Substitution analysis of a nanobody against a STAS domain-containing protein from Brachyspira

A phenylalanine displayed on the surface of a helix is the most distinctive feature of the site considered here, on the STAS domain-containing protein from Brachyspira. Such a large, greasy side chain is poorly served by water, and a binder can cover it. The binder is a nanobody, and both chains are numbered sequentially from their first residue.

Target sequence: MIDCSFEINYLIKEDSVMVLYLKKNICLESLPKIKDIMFEYLSKGINNIILNLSECSFIERDIWNYFIDFKKELNNDCYGDIVLSNMNGIVQMDYDLMELSNSIESFESLNDALYNFGIFNHTKSA

Starting nanobody sequence: QVQLQESGGGLVQPGGSLRLSCAASGDFSGIHVKGWYRQAPGHQRELVAVKISVGMTYYTESVKGRFTISRDNARKMVYLQMNSLKPEDTAVYYCNAVRFPSRGSSDGNEPYWGQGTQVTVSS

In silico complex, binder last:
């Protein structure tokens, strides 16, 4: 049995993208907090989500399925998307074995994922 | 421009029921996310329920099994059926809706809010 020890943090970029940090073991007990955050910010107009997995050790299969279903809702009705960044270890192995690249896109870094949503590194304001 | 107007609030005893209505007027193109928030005195406004068109529905944990969000597309209405009401449900309830502009638009996403309707649960 996986010990469900999780931590969820987030930040908002340019009032358009949420970076959701999934830390430690993400399991069914994590889902209520994840839902609270995603739906709150969707109702505030935030339709793009980066799941940052740099400190994530494990994601339960049902949680993967939930994110894939939510991504479909965002694509269909909200012109939004969910992508991943910074996978490592067992999470990368599960992603590959479950062939999740067919369902949810992954980026090596947070900056690459932000670029996917049109958020660029500006060295100066004009 | 979208305008939202809530109705159906009032005073009710614990265990009772109310049905809140949210009438929407104006241009509804691109509005696929609708919800209800509430704000109790001395507290921040909190999310109660959200519905994405015909897809997912969300409820905050404290209202699951007691509240139901629904819609009537023909009448441009959103409802919140509130059953088994408790004193802690006392709050001003706000309808909200979000427009997501089509791809390629320079417009930002647009949340809209109603004026609120008071719900009071006390004996």
């Amino acid at each position: 049995m996986i010990d469900c020890s999780f931590e969820i943090n987030y930040l908002i970029k340019e009032d358009s993208v949420m970076v959701l940090y999934l830390k430690k073991n993400i399991c069914l007990e994590s889902l209520p907090k994840i839902k609270d955050i995603m739906f709150e910010y969707l109702s505030k107009g935030i339709n793009n989500i980066i799941l940052n997995l740099s400190e994530c050790s494990f994601i339960e299969r049902d949680i993967w399925n939930y994110f894939i279903d939510f991504k479909k809702e965002l694509n269909n009705d909200c012109y939004g998307d969910i992508v991943l960044s910074n996978m490592n270890g067992i999470v990368q192995m599960d992603y590959d074995l479950m062939e999740l690249s067919n369902s949810i896109e992954s980026f090596e870094s947070l900056n690459d994922a932000l670029y996917n949503f049109g958020i660029f590194n500006h060295t100066k304001s004009a | 421009q979208v305008q939202l107007q809530e109705s159906g609030g009032g005073l009710v005893q614990p265990g009772g029921s109310l049905r809140l209505s949210c009438a929407a007027s104006g241009d509804f193109s691109g509005i696929h996310v609708k919800g209800w928030y509430r704000q109790a005195p001395g507290h921040q406004r909190e999310l109660v329920a959200v519905k994405i068109s015909v897809g997912m529905t969300y409820y905050t944990e404290s209202v699951k099994g007691r509240f139901t969000i629904s819609r009537d597309n023909a009448r441009k209405m959103v409802y919140l059926q509130m059953n088994s009401l408790k004193p802690e449900d006392t709050a001003v309830y706000y309808c909200n809706a979000v427009r997501f502009p089509s791809r390629g638009s320079s417009d930002g996403n647009e949340p809209y809010w109603g004026q609120g309707t008071q719900v009071t649960v006390s004996s």

The phenylalanine is the target's F39. Around it lie the target's L42, Y66 and F70, with acidic D36, D69, E73 and D77 at the margins, and a nearby loop contributes G45, N47, C78 and Y79. In the starting complex, the nanobody covers F39 with L47 of its framework and with V50, I52, M56 and Y58 of CDR2. F100 of CDR3 reaches towards the loop, while N96 and N109 hydrogen-bond to the target's S43, G45 and N47. All structures and binding effects described here are computed, and however plausible, none has been measured. Each variant is compared with the parent sequence, the best design at that point.

The first variant carries I52A/Y58S/P101L. In the parent sequence, I52 packs on the target's F39, L42 and D77; Y58 packs on K35, D36 and F39 and hydrogen-bonds to D36; P101, in CDR3, only grazes Y79. Owing to I52A/Y58S/P101L, the predicted complex weakens severely, and the parent sequence is kept. The model no longer settles on one placement, so no new contacts can be read. The loss of apolar bulk at 52 and of the aromatic ring at 58 may both contribute, but the substitutions are not separated.

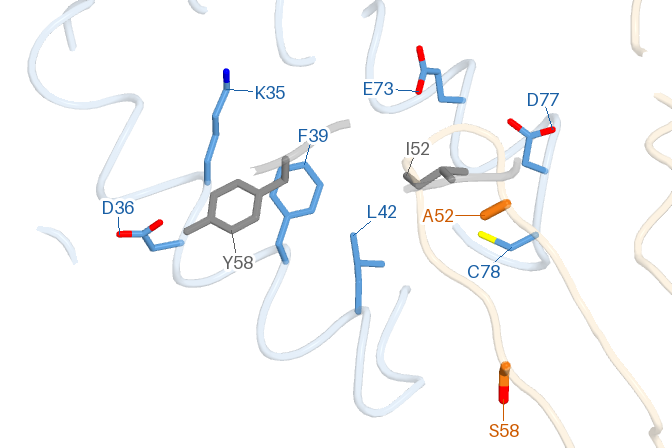
Close-up of I52A and Y58S, with the old side chains in gray, the new ones in orange and the target's residues, among them F39, L42 and D77, in blue. Here and below, any dashes link polar atoms that lie close in one sampled model; a bond that most other predictions lack is treated as absent in the text.

The next variant, S102L, changes a CDR3 serine that makes only marginal contact with the target's Y79. Modeling suggests that, upon S102L, the binder retains its affinity for the target, and the parent sequence stays unchanged. L102 now packs on Y79, as expected of a larger apolar side chain beside an aromatic ring, yet this added contact brings no predicted benefit.

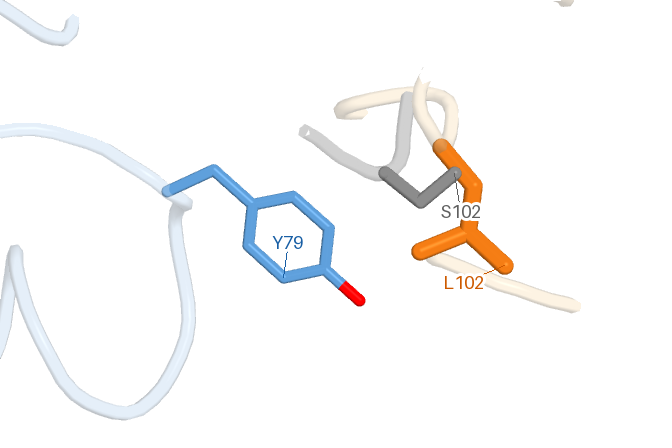
Close-up of S102L beside the target's Y79.

V98N/F100L alters two CDR3 residues. V98 packs on the target's S43, and F100 packs on L42, G45, N47 and C78. For the mutant V98N/F100L, predicted target binding is greatly diminished, and the substitutions are not carried forward. No dependable placement remains. Leucine is apolar but lacks the aromatic ring, and asparagine is polar where valine was not; either change could be responsible.

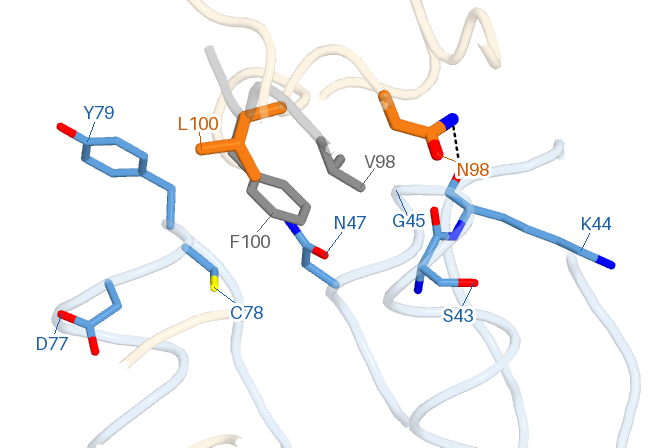
Close-up of V98N and F100L, with the target's S43, G45, N47 and C78 among the residues drawn.

M56N/F100P/S102I spans both loops. M56 packs on the target's F39, Y66, D69, F70 and E73, and its backbone hydrogen-bonds to E73; F100 and S102 have the contacts already described. The predicted consequence for complex formation is a large loss, and the parent sequence stands. The binding arrangement is no longer defined. Asparagine is shorter and more polar than methionine, and proline lacks the aromatic ring of phenylalanine, so both could harm apolar packing, though their shares cannot be told apart.

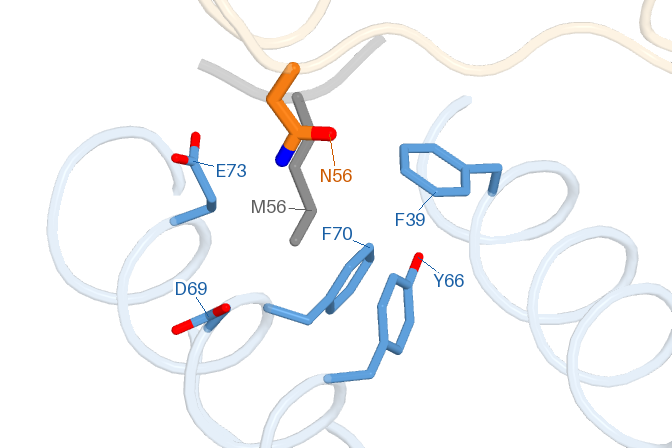
Close-up of M56N, laid onto the pose of the earlier design, with the target's F39, Y66, D69, F70 and E73.

S53H/M56H places two histidines in CDR2. S53 has slight contact with the target's D77, whereas M56 sits among F39, Y66 and F70. Owing to S53H/M56H, the complex is predicted to weaken severely, and neither histidine is retained. Again the model finds no reliable placement. Replacing the apolar methionine with a more polar ring is a plausible cause, although S53H may also contribute.

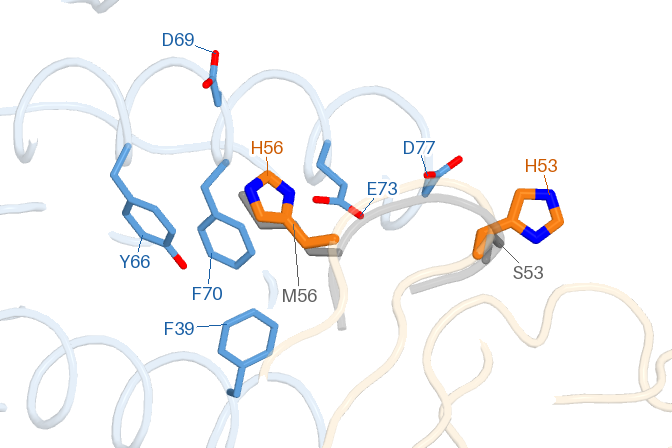
Close-up of S53H and M56H, with the target's F39, Y66, F70, E73 and D77 among the residues drawn.

Y58N/F100M combines the CDR2 position facing the target's K35, D36 and F39 with the CDR3 position facing L42, G45, N47 and C78. Modeling suggests that, upon Y58N/F100M, the binder loses much of its affinity for the target, and the parent sequence is kept. No placement can be trusted. Methionine is apolar and flexible but not aromatic, which may matter at 100; the pair leaves the effect of Y58N itself open.

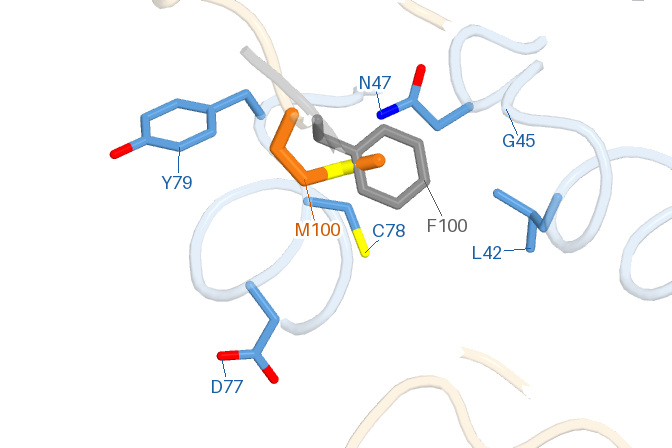
Close-up of F100M, with the target's L42, G45, N47 and C78 among the residues drawn.

F100Y tests the same CDR3 position alone, keeping the ring and adding a hydroxyl group. For the mutant F100Y, predicted target binding is diminished, though less drastically, and F100 remains. Y100 keeps the packing on the target's L42, G45, N47 and C78, adds Y79, and hydrogen-bonds to the backbone of L42; H32 also gains a hydrogen bond to the backbone of D77. The contacts therefore do not explain the loss. A cost of burying the polar hydroxyl is one possibility.

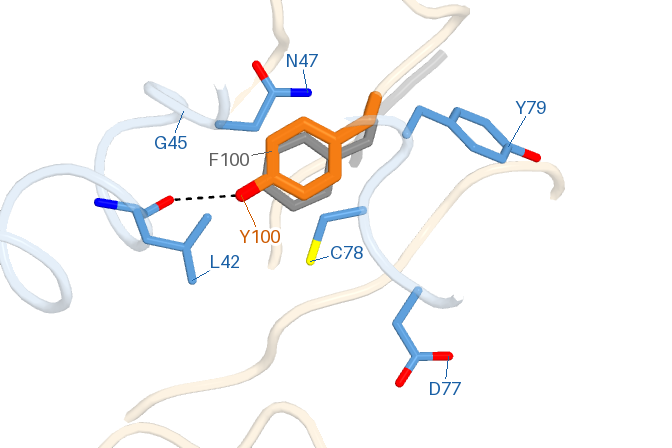
Close-up of F100Y, with the target's L42, G45, N47, C78 and Y79 among the residues drawn.

M56R replaces the methionine in contact with the target's F39, Y66, D69, F70 and E73 by a long, positively charged residue. The predicted consequence for complex formation is a large loss, so M56 is retained. The placement becomes undefined. Since acidic D69 and E73 might have been expected to welcome a positive charge, the more likely problem is the loss of an apolar side chain against the aromatic residues.

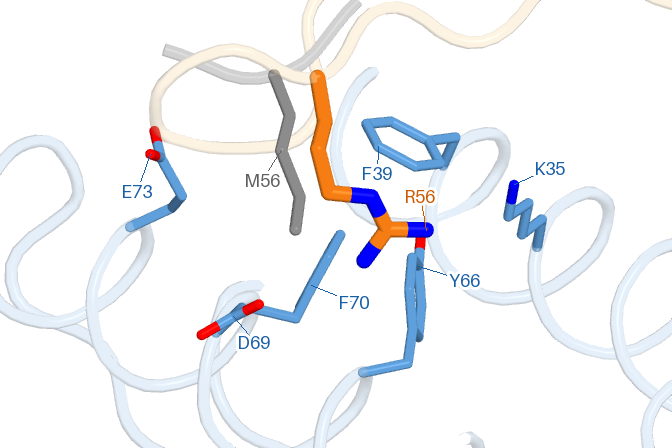
Close-up of M56R, laid onto the pose of the earlier design, with the target's F39, Y66, D69, F70 and E73 among the residues drawn.

F100N puts a small polar side chain where F100 packs on the target's L42, G45, N47 and C78. Owing to F100N, the complex is predicted to weaken, and the parent sequence is unchanged. The binder shifts on the surface, and N100 packs on Y79 instead. I52 gains C78, S53 hydrogen-bonds to E73 and V98 reaches G45, but H32 and I52 lose D77 and V33 loses L42. Asparagine probably cannot replace the apolar packing of the phenylalanine.

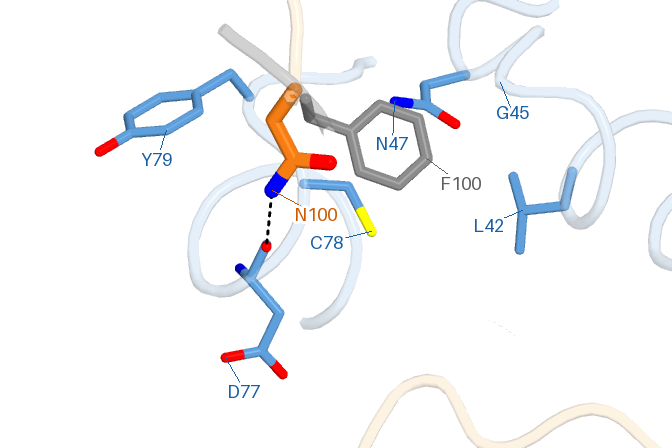
Close-up of F100N, with the target's L42, G45, N47, C78 and Y79 among the residues drawn.

S102P returns to the CDR3 serine at the edge of the target's Y79. Modeling suggests that, upon S102P, the binder gains affinity for the target, and P102 enters the parent sequence. P102 packs on Y79, and neighboring R103 now hydrogen-bonds to the backbone of Y79. As L102 also packs on Y79 without a predicted gain, that packing alone is an insufficient explanation; the bond from R103 may contribute.

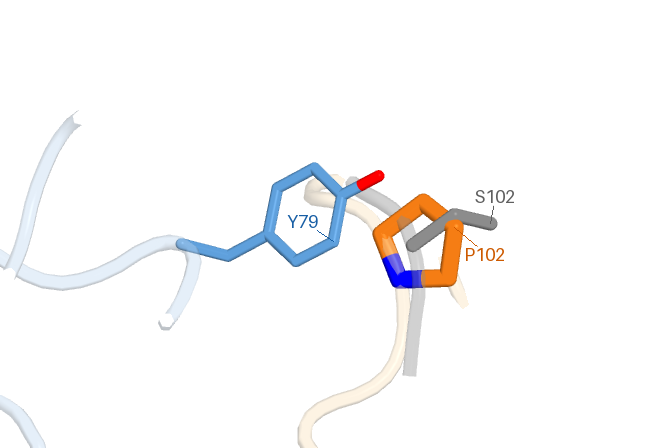
Close-up of S102P beside the target's Y79.

V54G, made in this new parent sequence, removes the side chain of a CDR2 valine that has no steady contact with the target. For the mutant V54G, predicted target binding is enhanced, and G54 is carried forward. The backbone of G54 hydrogen-bonds to the target's E73 and D77, perhaps because the small residue allows a closer approach. In exchange, the hydrogen bonds of Y37, N96 and R103 to the backbones of E40, S43 and Y79 disappear.

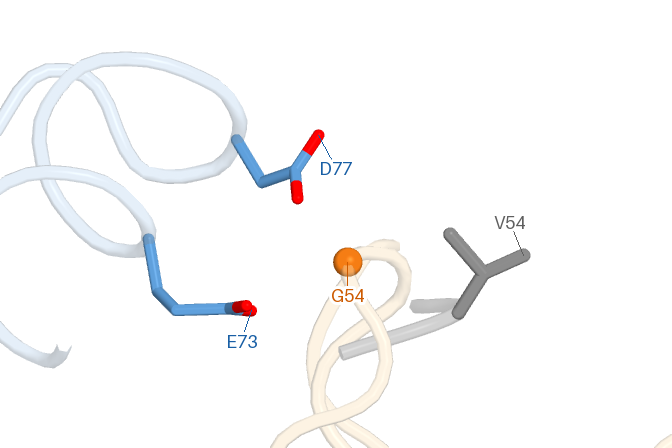
Close-up of V54G beside the target's E73 and D77.

Y58P isolates the CDR2 position that packs on the target's K35, D36 and F39 and hydrogen-bonds to D36. The predicted consequence for complex formation is a large loss, and Y58 stays. No firm placement survives. Proline has neither the aromatic ring nor a polar side-chain group to pair with D36, which may account for the loss.

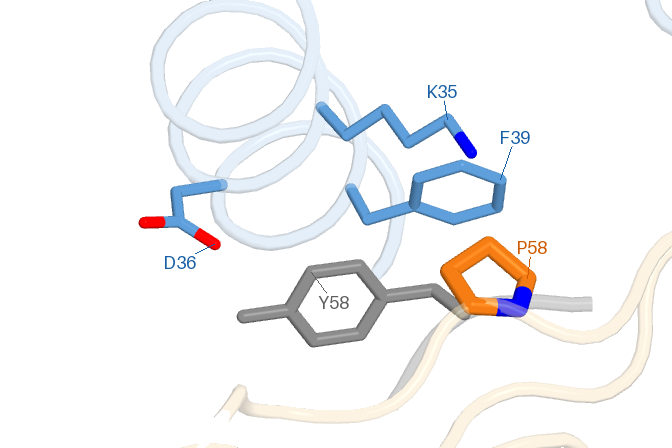
Close-up of Y58P, laid onto the pose of the earlier design, with the target's K35, D36 and F39.

H32N/Y58N/D107E changes three loops. H32 packs on the target's D77, Y58 makes the contacts just described, and D107 has no steady contact. Owing to H32N/Y58N/D107E, the complex is predicted to strengthen, and all three substitutions join the parent sequence. N32 packs on D77 and hydrogen-bonds to its backbone; N58 keeps the hydrogen bond to D36 and the packing on K35 and F39; E107 remains without steady contact. Elsewhere, I52 gains F70, the backbone of M56 bonds to E73, and N96 bonds to the backbone of S43. Asparagine's small polar side chain suits both D77 and D36, but the gain cannot be assigned to one substitution.

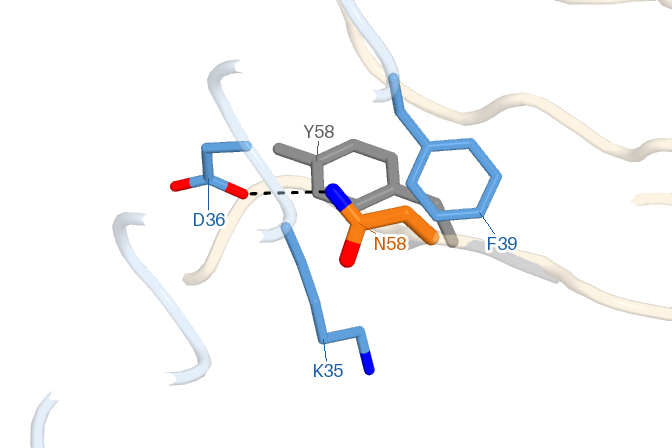
Close-up of Y58N, with the target's K35, D36 and F39.

K34V/T57E alters K34 of CDR1, which has no steady target contact, and T57 of CDR2, which lies at the fringe of the target's K35 and F39. Modeling suggests that, upon K34V/T57E, the binder gains affinity for the target, and both substitutions are kept. V34 makes no steady contact and E57 only skims F39. M56 now packs on F39, while Y37 loses its packing on S43. These small changes do not clearly explain the gain.

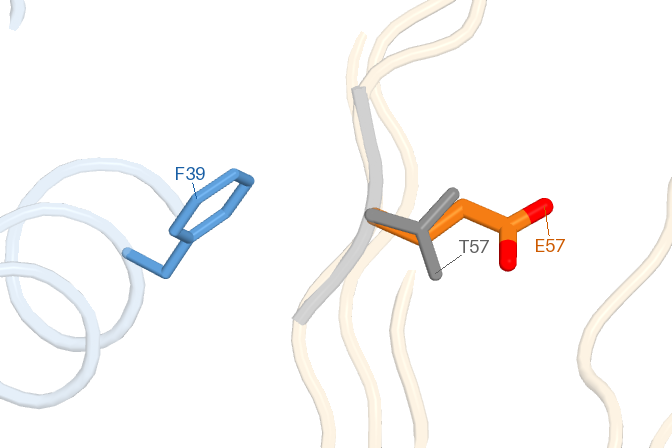
Close-up of T57E beside the target's F39.

P101I/R103N changes two CDR3 residues near the target's Y79. P101 touches it lightly; R103 packs on it and hydrogen-bonds to its backbone. For the mutant P101I/R103N, predicted target binding is preserved, and the parent sequence is left as it is. I101 makes the same light contact, but N103 has no steady one. The contacts of R103 thus appear dispensable here, unless P101I compensates for their loss.

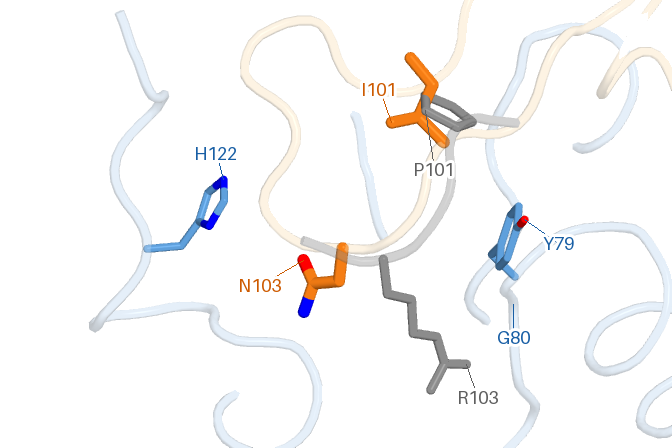
Close-up of P101I and R103N, with the target's Y79, G80 and H122.

The best design overall is therefore the parent sequence of this last comparison, carrying H32N, K34V, V54G, T57E, Y58N, S102P and D107E. It is predicted to bind far better than the starting nanobody.

Final nanobody sequence: QVQLQESGGGLVQPGGSLRLSCAASGDFSGINVVGWYRQAPGHQRELVAVKISGGMENYTESVKGRFTISRDNARKMVYLQMNSLKPEDTAVYYCNAVRFPPRGSSEGNEPYWGQGTQVTVSS

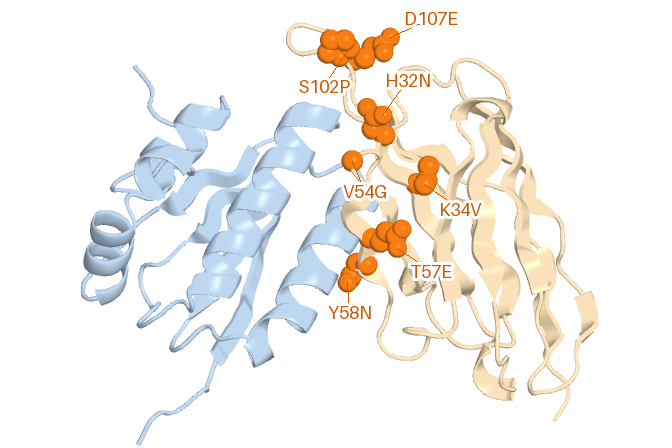
The whole final complex, with the target in pale blue, the nanobody in pale orange and the side chains that differ from the start as orange spheres.

Taken together, the predictions favor a binder that covers the target's F39 and its apolar neighbors with apolar side chains, and satisfies the surrounding polar groups at the margins. Position 56 calls for methionine: arginine alone is predicted to be very damaging, and asparagine and histidine fail in combinations. Position 100 favors phenylalanine, since tyrosine and asparagine each weaken the predicted complex, and leucine, methionine and proline occur only in failed combinations. An apolar residue at 52 also seems advisable, though alanine there was never tested alone. At 58, a side chain able to hydrogen-bond to the target's D36 appears useful; asparagine does so in the final design, whereas proline is strongly disfavored, and serine failed only alongside other changes. Asparagine at 32 suits D77, with its own share of the gain unresolved. Glycine at 54 and proline at 102 are each supported by a single substitution. What is best avoided is polarity or charge at 56, loss of the apolar ring at 100, and the assumption that each added contact brings affinity: L102 and Y100 both gain contacts without any predicted benefit.